# Designing a minibinder for a Leptospira SurA domain protein

The target is a SurA N-terminal domain protein from Leptospira, and the starting design is a 68-residue minibinder.

Target sequence: MNSEQTDLKNRFLTGMFVFLFFLRPTHAAESLNRVIATVGTVSISELDLDDATEKYNRLQKHLKHEDYRKSFRTRIIDFLIDRAIVDVVAEEESIQVNEQRVDSEIEKRMEVMGITNRKQFEKTMETSSGMPFELWVTELPYQIKKDNYFS

Starting design: SDDDDEDKLTALAAFFFLQNDAFGLFFDPDELKKMSDEELEATFRKAFGDSKSPKAMRRAVEEFRASQ

Modelled complex:
Amino acid sequence: MNSEQTDLKNRFLTGMFVFLFFLRPTHAAESLNRVIATVGTVSISELDLDDATEKYNRLQKHLKHEDYRKSFRTRIIDFLIDRAIVDVVAEEESIQVNEQRVDSEIEKRMEVMGITNRKQFEKTMETSSGMPFELWVTELPYQIKKDNYFS
Amino acid sequence: SDDDDEDKLTALAAFFFLQNDAFGLFFDPDELKKMSDEELEATFRKAFGDSKSPKAMRRAVEEFRASQ
Repeated sequence: MNSEQTDLKNRFLTGMFVFLFFLRPTHAAESLNRVIATVGTVSISELDLDDATEKYNRLQKHLKHEDYRKSFRTRIIDFLIDRAIVDVVAEEESIQVNEQRVDSEIEKRMEVMGITNRKQFEKTMETSSGMPFELWVTELPYQIKKDNYFS
Repeated sequence: SDDDDEDKLTALAAFFFLQNDAFGLFFDPDELKKMSDEELEATFRKAFGDSKSPKAMRRAVEEFRASQ
């Protein structure tokens, strides 16, 4: 049983061990960590796809708009690849986006709206758009990278 | 402030969300380019909610066009 499966040690069990004999989630762990695409030095895993699918499913629920023709999974994969391209290019050009740079960009948007209080800006963004502020702000670093390189 | 100020803030908020690449998951850029201003306004009203002011959505369309 388990000992018979461990005879294939070079391929199935060299990695992970936690108990005297593992729960043997080796296929599950390998499946969860599989790389589905690579862009330069950036790898996109099934876990990355699952995380993005959950995040952008929230956005889909708030946007009352019909999906266009590609399947949502395929659109997420293409989006993650595009994002990885931006990351690779930004790294090559030494473009770094830290929290201070994101905060400065937020302050610029607050100025455009004439709002000086950060919490008021966050609430106004949510009530006026009908969408969570988190979904907007977590995209800002990638927008900044693109603006610094591609404009 | 009056309804015009509220419409301006609504239009800006919608526009800030539309600038995110993540909205390309839901809005095909090639289809948006083909739309008239009236079609874009209708699309944005559906996406952000029918309760949004038509004036606010027309302003959002203007901001979107200016950014293209």

Structures and binding effects here are all computed, not measured.

The binder's first helix lays L9, L12, A13, F16 and F17 against a largely nonpolar target surface that includes M113, M125, M131 and W136. From the second helix, L25 and F26 reach another patch, around target Y56, L59, F72 and F79, while binder D21 forms a salt bridge with target K146. The binder's fourth helix contributes F48.

Every edit is in the binder. Each variant is made from the running best, initially the starting design, and compared with it.

## A to L at position 14, F to Y at position 27

The pair is predicted to improve binding and becomes the running best. Binder A14, which had no lasting contact, gives way to a leucine that reaches target S128. Loop residue Y27 keeps the phenylalanine's contact with target H65 and adds a hydrogen bond to the backbone of K64. Binder D21 also gains a salt bridge with target R83. Either edit could be responsible.

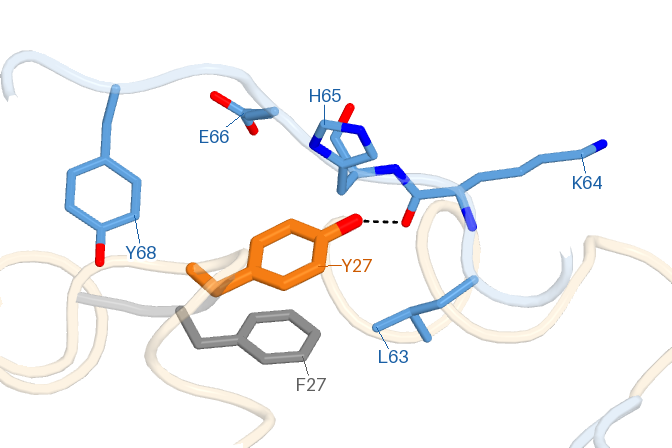
F to Y at position 27 near target K64 and H65, with the old side chain gray, the new one orange and target residues blue. Here and below, any dashes link polar atoms that lie close in one sampled model; a bond that most other predictions lack is treated as absent in the text.

## A to G at position 13, F to Y at position 23

Predicted affinity is far lower, with no reliable placement of the binder. Binder A13 rested against target M125, and F23 against target L63. Glycine removes a methyl group and tends to destabilize helices, while tyrosine may bring a hydroxyl into nonpolar surroundings.

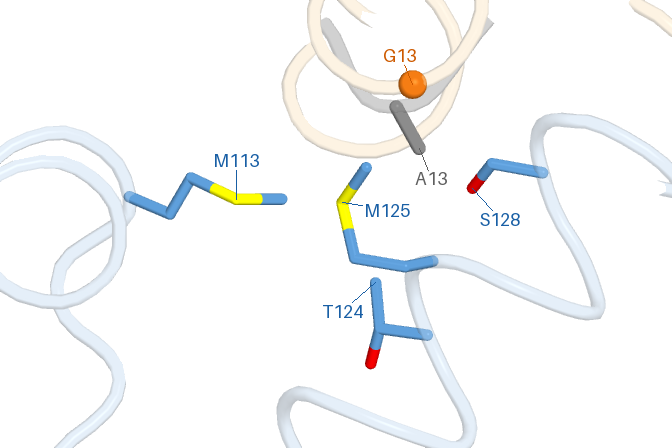
A to G at position 13, with target M113, T124, M125 and S128.

## F to V at position 16, N to D at position 20

This variant falls far behind in the prediction, and its binding geometry is uncertain. Binder F16 spanned target R109, V112, M113, M125 and W136, probably beyond valine's reach. Binder N20 lay against target E139, which could repel an aspartate.

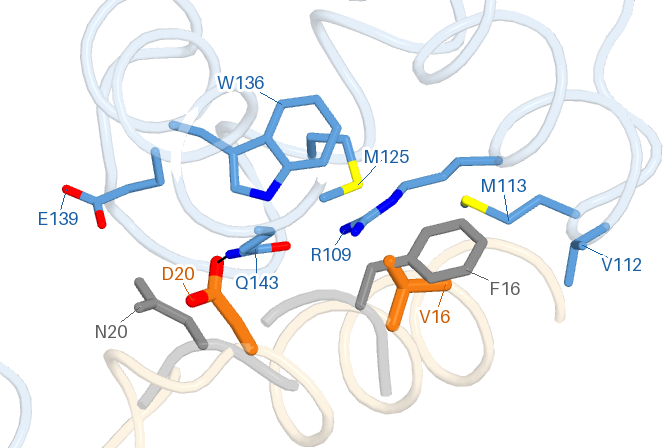
F to V at position 16 and N to D at position 20, with target M125, W136 and E139.

## F to V at position 16, L to R at position 25

The modelled interface deteriorates severely, leaving no dependable arrangement. Besides shortening position 16, the variant puts a charge where binder L25 nestled among target Y56, R75, I76 and F79. Arginine seems ill-suited to nonpolar neighbors and another positive charge.

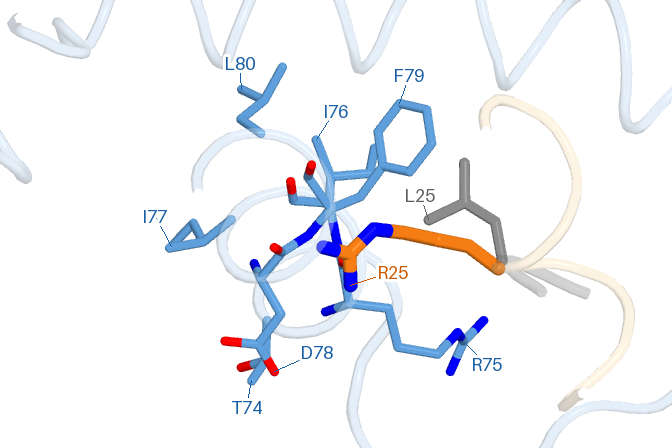
L to R at position 25, overlaid on the earlier design's pose, with target R75, I76 and F79.

## L to K at position 9, E to L at position 63

Predicted affinity is higher, making this the running best. Binder K9 touches target M113 and I115 as leucine did, plausibly through the hydrocarbon part of its side chain. Binder position 63 has no persistent target contact before or after. Binder F16 recovers an earlier backbone hydrogen bond to target W136, but the edited residues' contacts do not explain the gain.

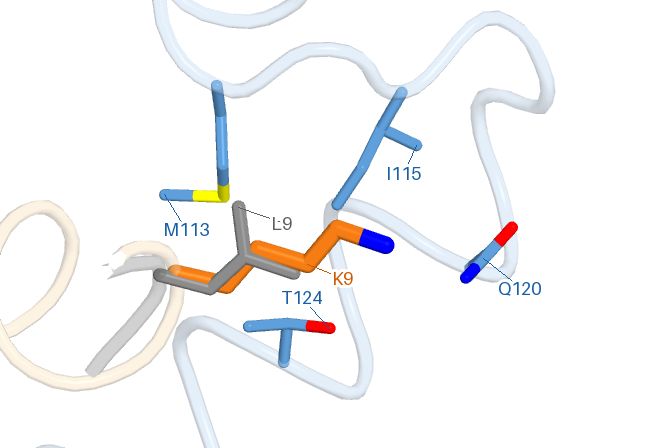
L to K at position 9, with target M113 and I115.

## F to Q at position 16, A to I at position 22

These edits are predicted to impair binding. Binder Q16 retains target M125 and W136 and hydrogen-bonds to R109, but loses V112 and M113. Binder I22 keeps alanine's contact with target Y56 while trading F79 for L135 and E139. Reduced nonpolar coverage or the bulkier residue at 22 may be the cost.

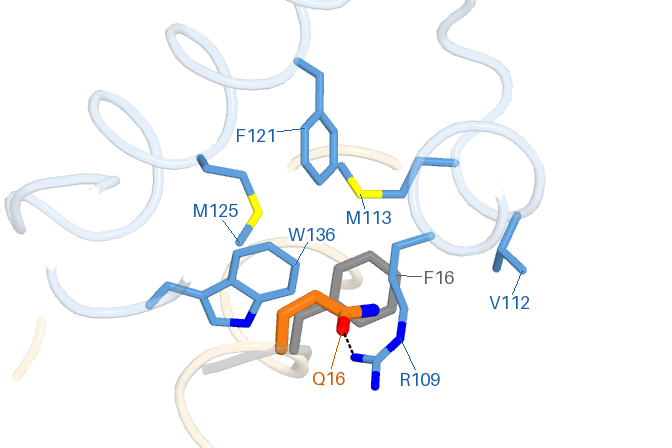
F to Q at position 16, with target R109, M113, M125 and W136.

## F to Q at position 16, F to V at position 17

Predicted affinity is essentially unchanged, so the running best stays. Binder Q16 again hydrogen-bonds to target R109 and touches M125 and W136. Binder V17 gives up target W136 but holds S129 and M131. Glutamine thus appears tolerable at 16 in this pairing, perhaps because it is long, uncharged and able to hydrogen-bond.

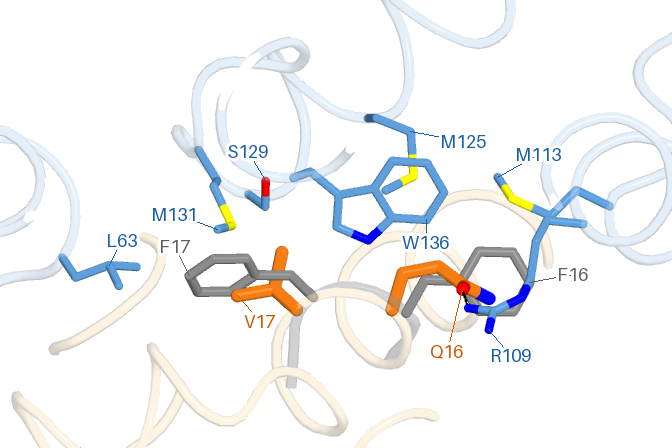
F to Q at position 16 and F to V at position 17, with target R109, M131 and W136.

## F to V at position 16, F to W at position 26

The prediction puts this variant far behind, without a trustworthy complex. Binder F26 fitted among target L59, Q60, L63 and F72, where tryptophan may be too large. However, every variant with V16 has fared this badly, so tryptophan's own effect is unknown.

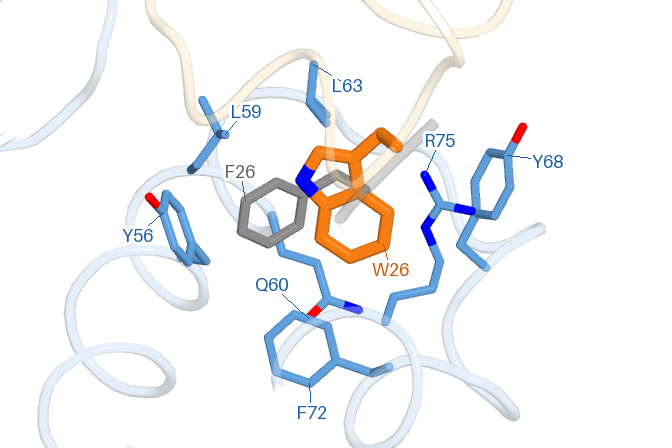
F to W at position 26, with target L59, Q60, L63 and F72.

## D to Q at position 21, K to P at position 46

Predicted affinity is lower. Binder D21 formed salt bridges with target R83 and K146, although it sat near the like-charged E139. Glutamine instead hydrogen-bonds to target K146 and touches Y142. Neither residue at binder position 46 holds a target contact, but proline could distort the fourth helix, whose F48 loses target L63.

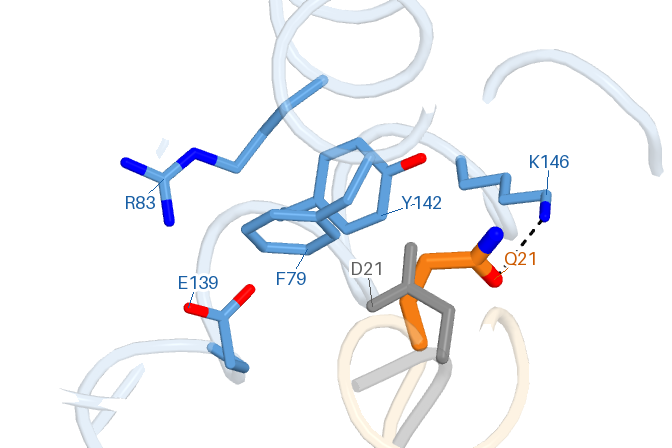
D to Q at position 21, with target R83, E139, Y142 and K146.

## F to R at position 16, Y to P at position 27

Binding is predicted to be greatly impaired, and the binder's placement is unresolved. Arginine replaces the ring that lay against target M113, M125 and W136, and may be repelled by target R109. Binder Y27 only grazed the target's L63 to Y68 loop, though proline could reshape the binder's backbone beside F26.

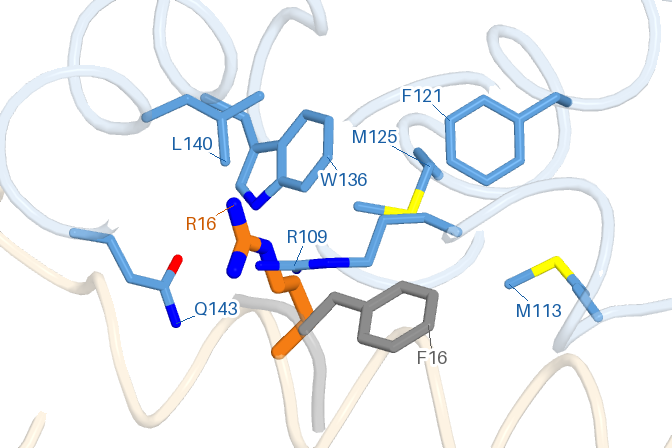
F to R at position 16, overlaid on the earlier design's pose, with target R109, M125 and W136.

## K to R at position 9, F to Y at position 26

The variant comes out level in the prediction and is not kept. Binder R9 retains target I115 but loses M113. Binder Y26 keeps target Q60, L63 and F72, loses L59 and hydrogen-bonds to the backbone of Y56. The site apparently has room and a partner for the hydroxyl.

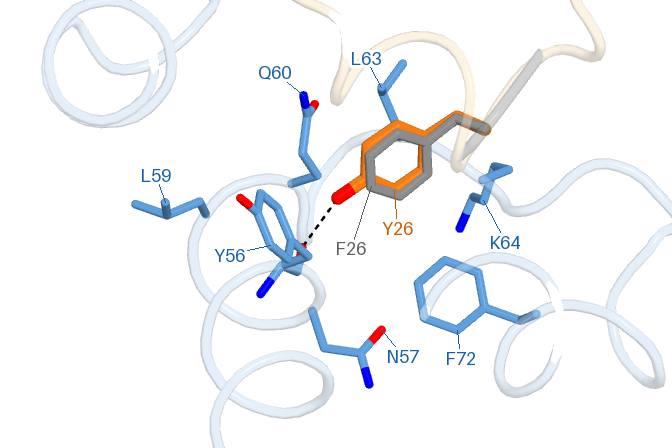
F to Y at position 26, with target Y56, Q60, L63 and F72.

## F to Y at position 17, Y to F at position 27

Predicted binding holds steady, and neither edit is carried forward. Binder Y17 keeps phenylalanine's contacts, adds target M125 and hydrogen-bonds to the backbone of M131 and P132. Binder F27 rests on target H65, while binder K52 loses target S128. Added hydrogen bonds need not pay, possibly because polar groups must shed water to form them.

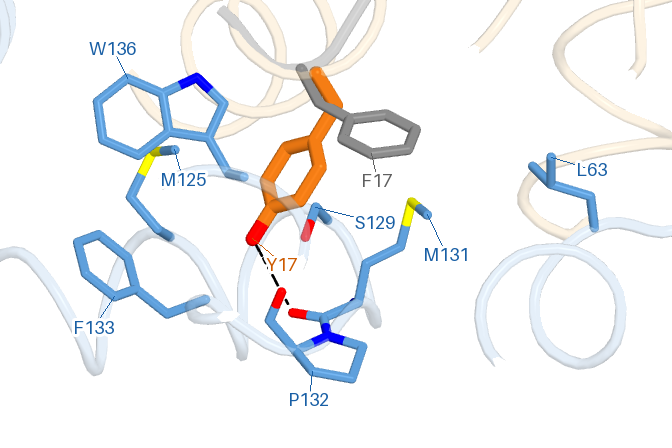
F to Y at position 17, with target M125, M131, P132 and W136.

## E to Q at position 31, F to L at position 48

The modelled interface deteriorates. Binder position 31 stays clear of the target. Binder F48 pressed against target L63 and S129, which leucine only brushes, so the missing ring is the likelier cause.

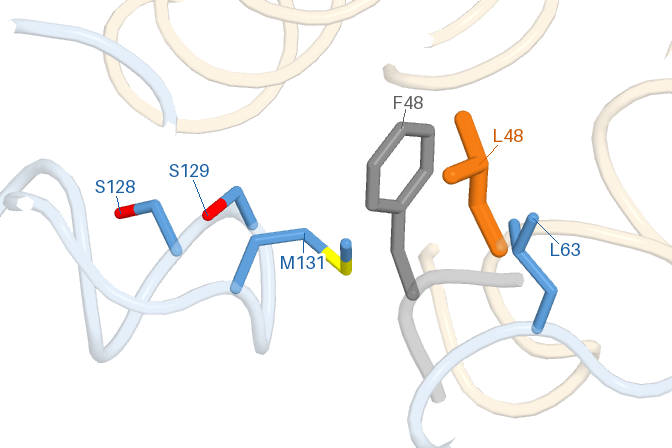
F to L at position 48, with target L63, S129 and M131.

## G to S at position 24, E to Q at position 31

Predicted affinity hardly moves, and the running best stands. Neither original residue had a stable contact. Binder S24 now skims target Y68 and F79, and binder Q31 skims target D67. The tolerance of Q31 here points further toward position 48 as the previous variant's weakness.

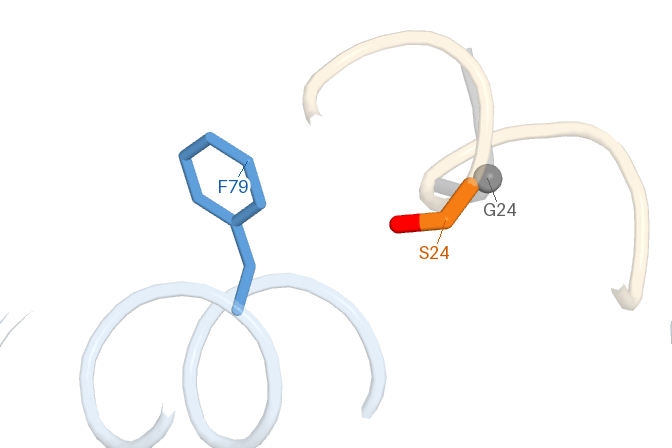
G to S at position 24, with target F79.

## N to Y at position 20, L to K at position 25

This pair comes out far behind in the prediction. Binder Y20 extends from target E139 to W136, L140 and Q143. Binder K25 forms a salt bridge with target D82 and keeps F79, but abandons Y56, R75 and I76. Together with the arginine variant, this suggests that a positive charge cannot replace leucine's nonpolar fit, though neither edit was tested alone.

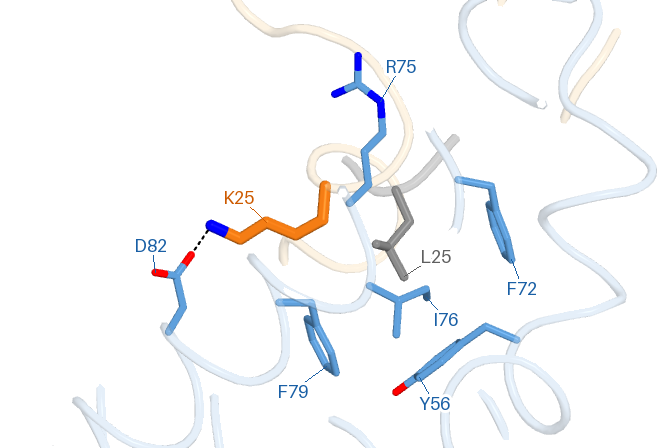
L to K at position 25, with target Y56, I76, F79 and D82.

## D to S at position 21, F to Y at position 26

No appreciable change in binding is predicted, so the variant is set aside. Binder S21 gives up the salt bridges but hydrogen-bonds to target E139, presumably relieving repulsion. Binder Y26 keeps the ring's contacts and again bonds to the backbone of target Y56. The charge at 21 looks dispensable, so its loss alone may not explain the glutamine variant's decline.

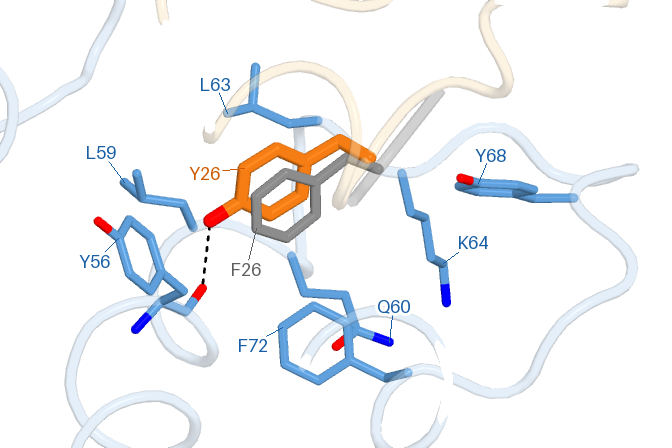
F to Y at position 26, with target Y56, L59, L63 and F72.

## F to G at position 26, A to S at position 47

Predicted affinity drops sharply, and no convincing complex emerges. Binder A47 had only marginal contact with target H62 and L63. Glycine at 26 is the likelier cause, since it removes the whole side chain that lay among target L59, Q60, L63 and F72.

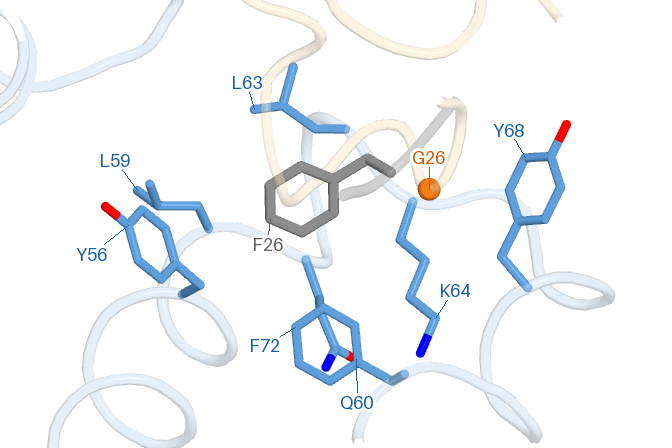
F to G at position 26, overlaid on the earlier design's pose, with target L59, L63 and F72.

## F to V at position 17, K to N at position 46

The modelled interface improves, and this variant becomes the running best. Binder V17 releases target W136 while keeping S129 and M131. Binder N46 lightly touches target K64 and H65, where lysine had no lasting contact. Binder F16 gains target F121, and binder L14 gains S129. The smaller valine may let the first helix settle differently, but the edits' contributions are not separated.

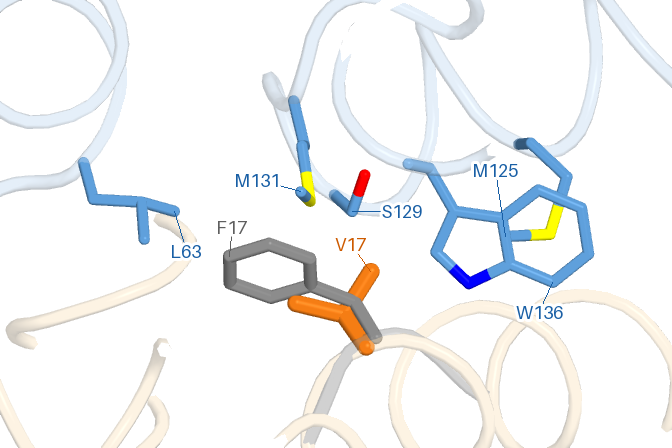
F to V at position 17, with target S129, M131 and W136.

## K to Y at position 9, N to Y at position 46

Together these are predicted to impair binding. Binder Y9 adds target T124 to M113 and I115, and binder Y46 sits more firmly against target K64 and H65. Yet binder L14 loses target S128, and both V17 and F48 lose target S129. The new rings may nudge the binder away from those contacts.

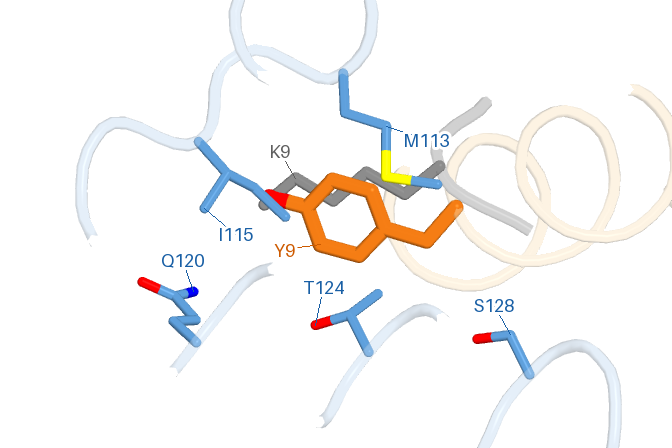
K to Y at position 9, with target M113, I115 and T124.

## The final design

The overall best is the variant that introduces V17 and N46, and it also carries K9, L14, Y27 and L63 from earlier edits. It comes out far ahead of the starting design in the prediction, with a confidently modelled interface.

Final design: SDDDDEDKKTALALFFVLQNDAFGLFYDPDELKKMSDEELEATFRNAFGDSKSPKAMRRAVELFRASQ

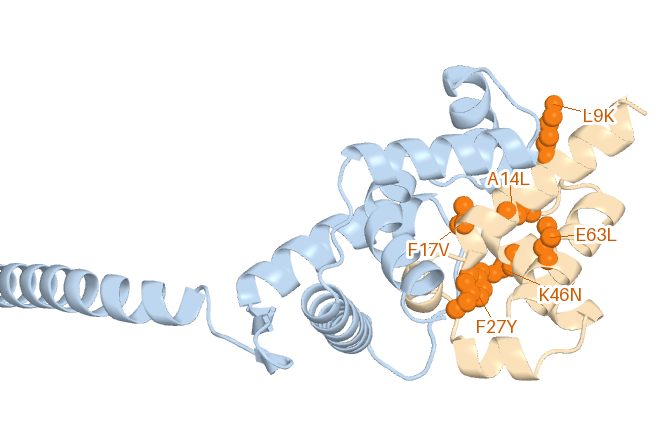
The final complex, with the target pale blue, the binder pale orange and side chains that differ from the start as orange spheres.

## What this target wants from a binder

The predictions favor covering both nonpolar patches, with binder positions 16, 25 and 26 as the apparent anchors. They favor phenylalanine at 16 against target M113, M125 and W136, although glutamine is tolerated alongside V17. They favor leucine at 25 against target Y56, I76 and F79, and phenylalanine or tyrosine at 26 against target L63 and F72. Phenylalanine at binder position 48 appears to give useful support.

Other binder positions allow more choice. Position 17 accepts valine or an aromatic ring, 9 accepts lysine or arginine, and 21 accepts aspartate or serine. The best model also has leucine at 14, tyrosine at 27 and asparagine at 46.

Because edits came in pairs, the warnings are inferences. The predictions disfavor valine or arginine at 16, positive charge at 25, glycine or proline substitutions in or beside the contacting helices, and extra bulk at the edges that costs existing contacts.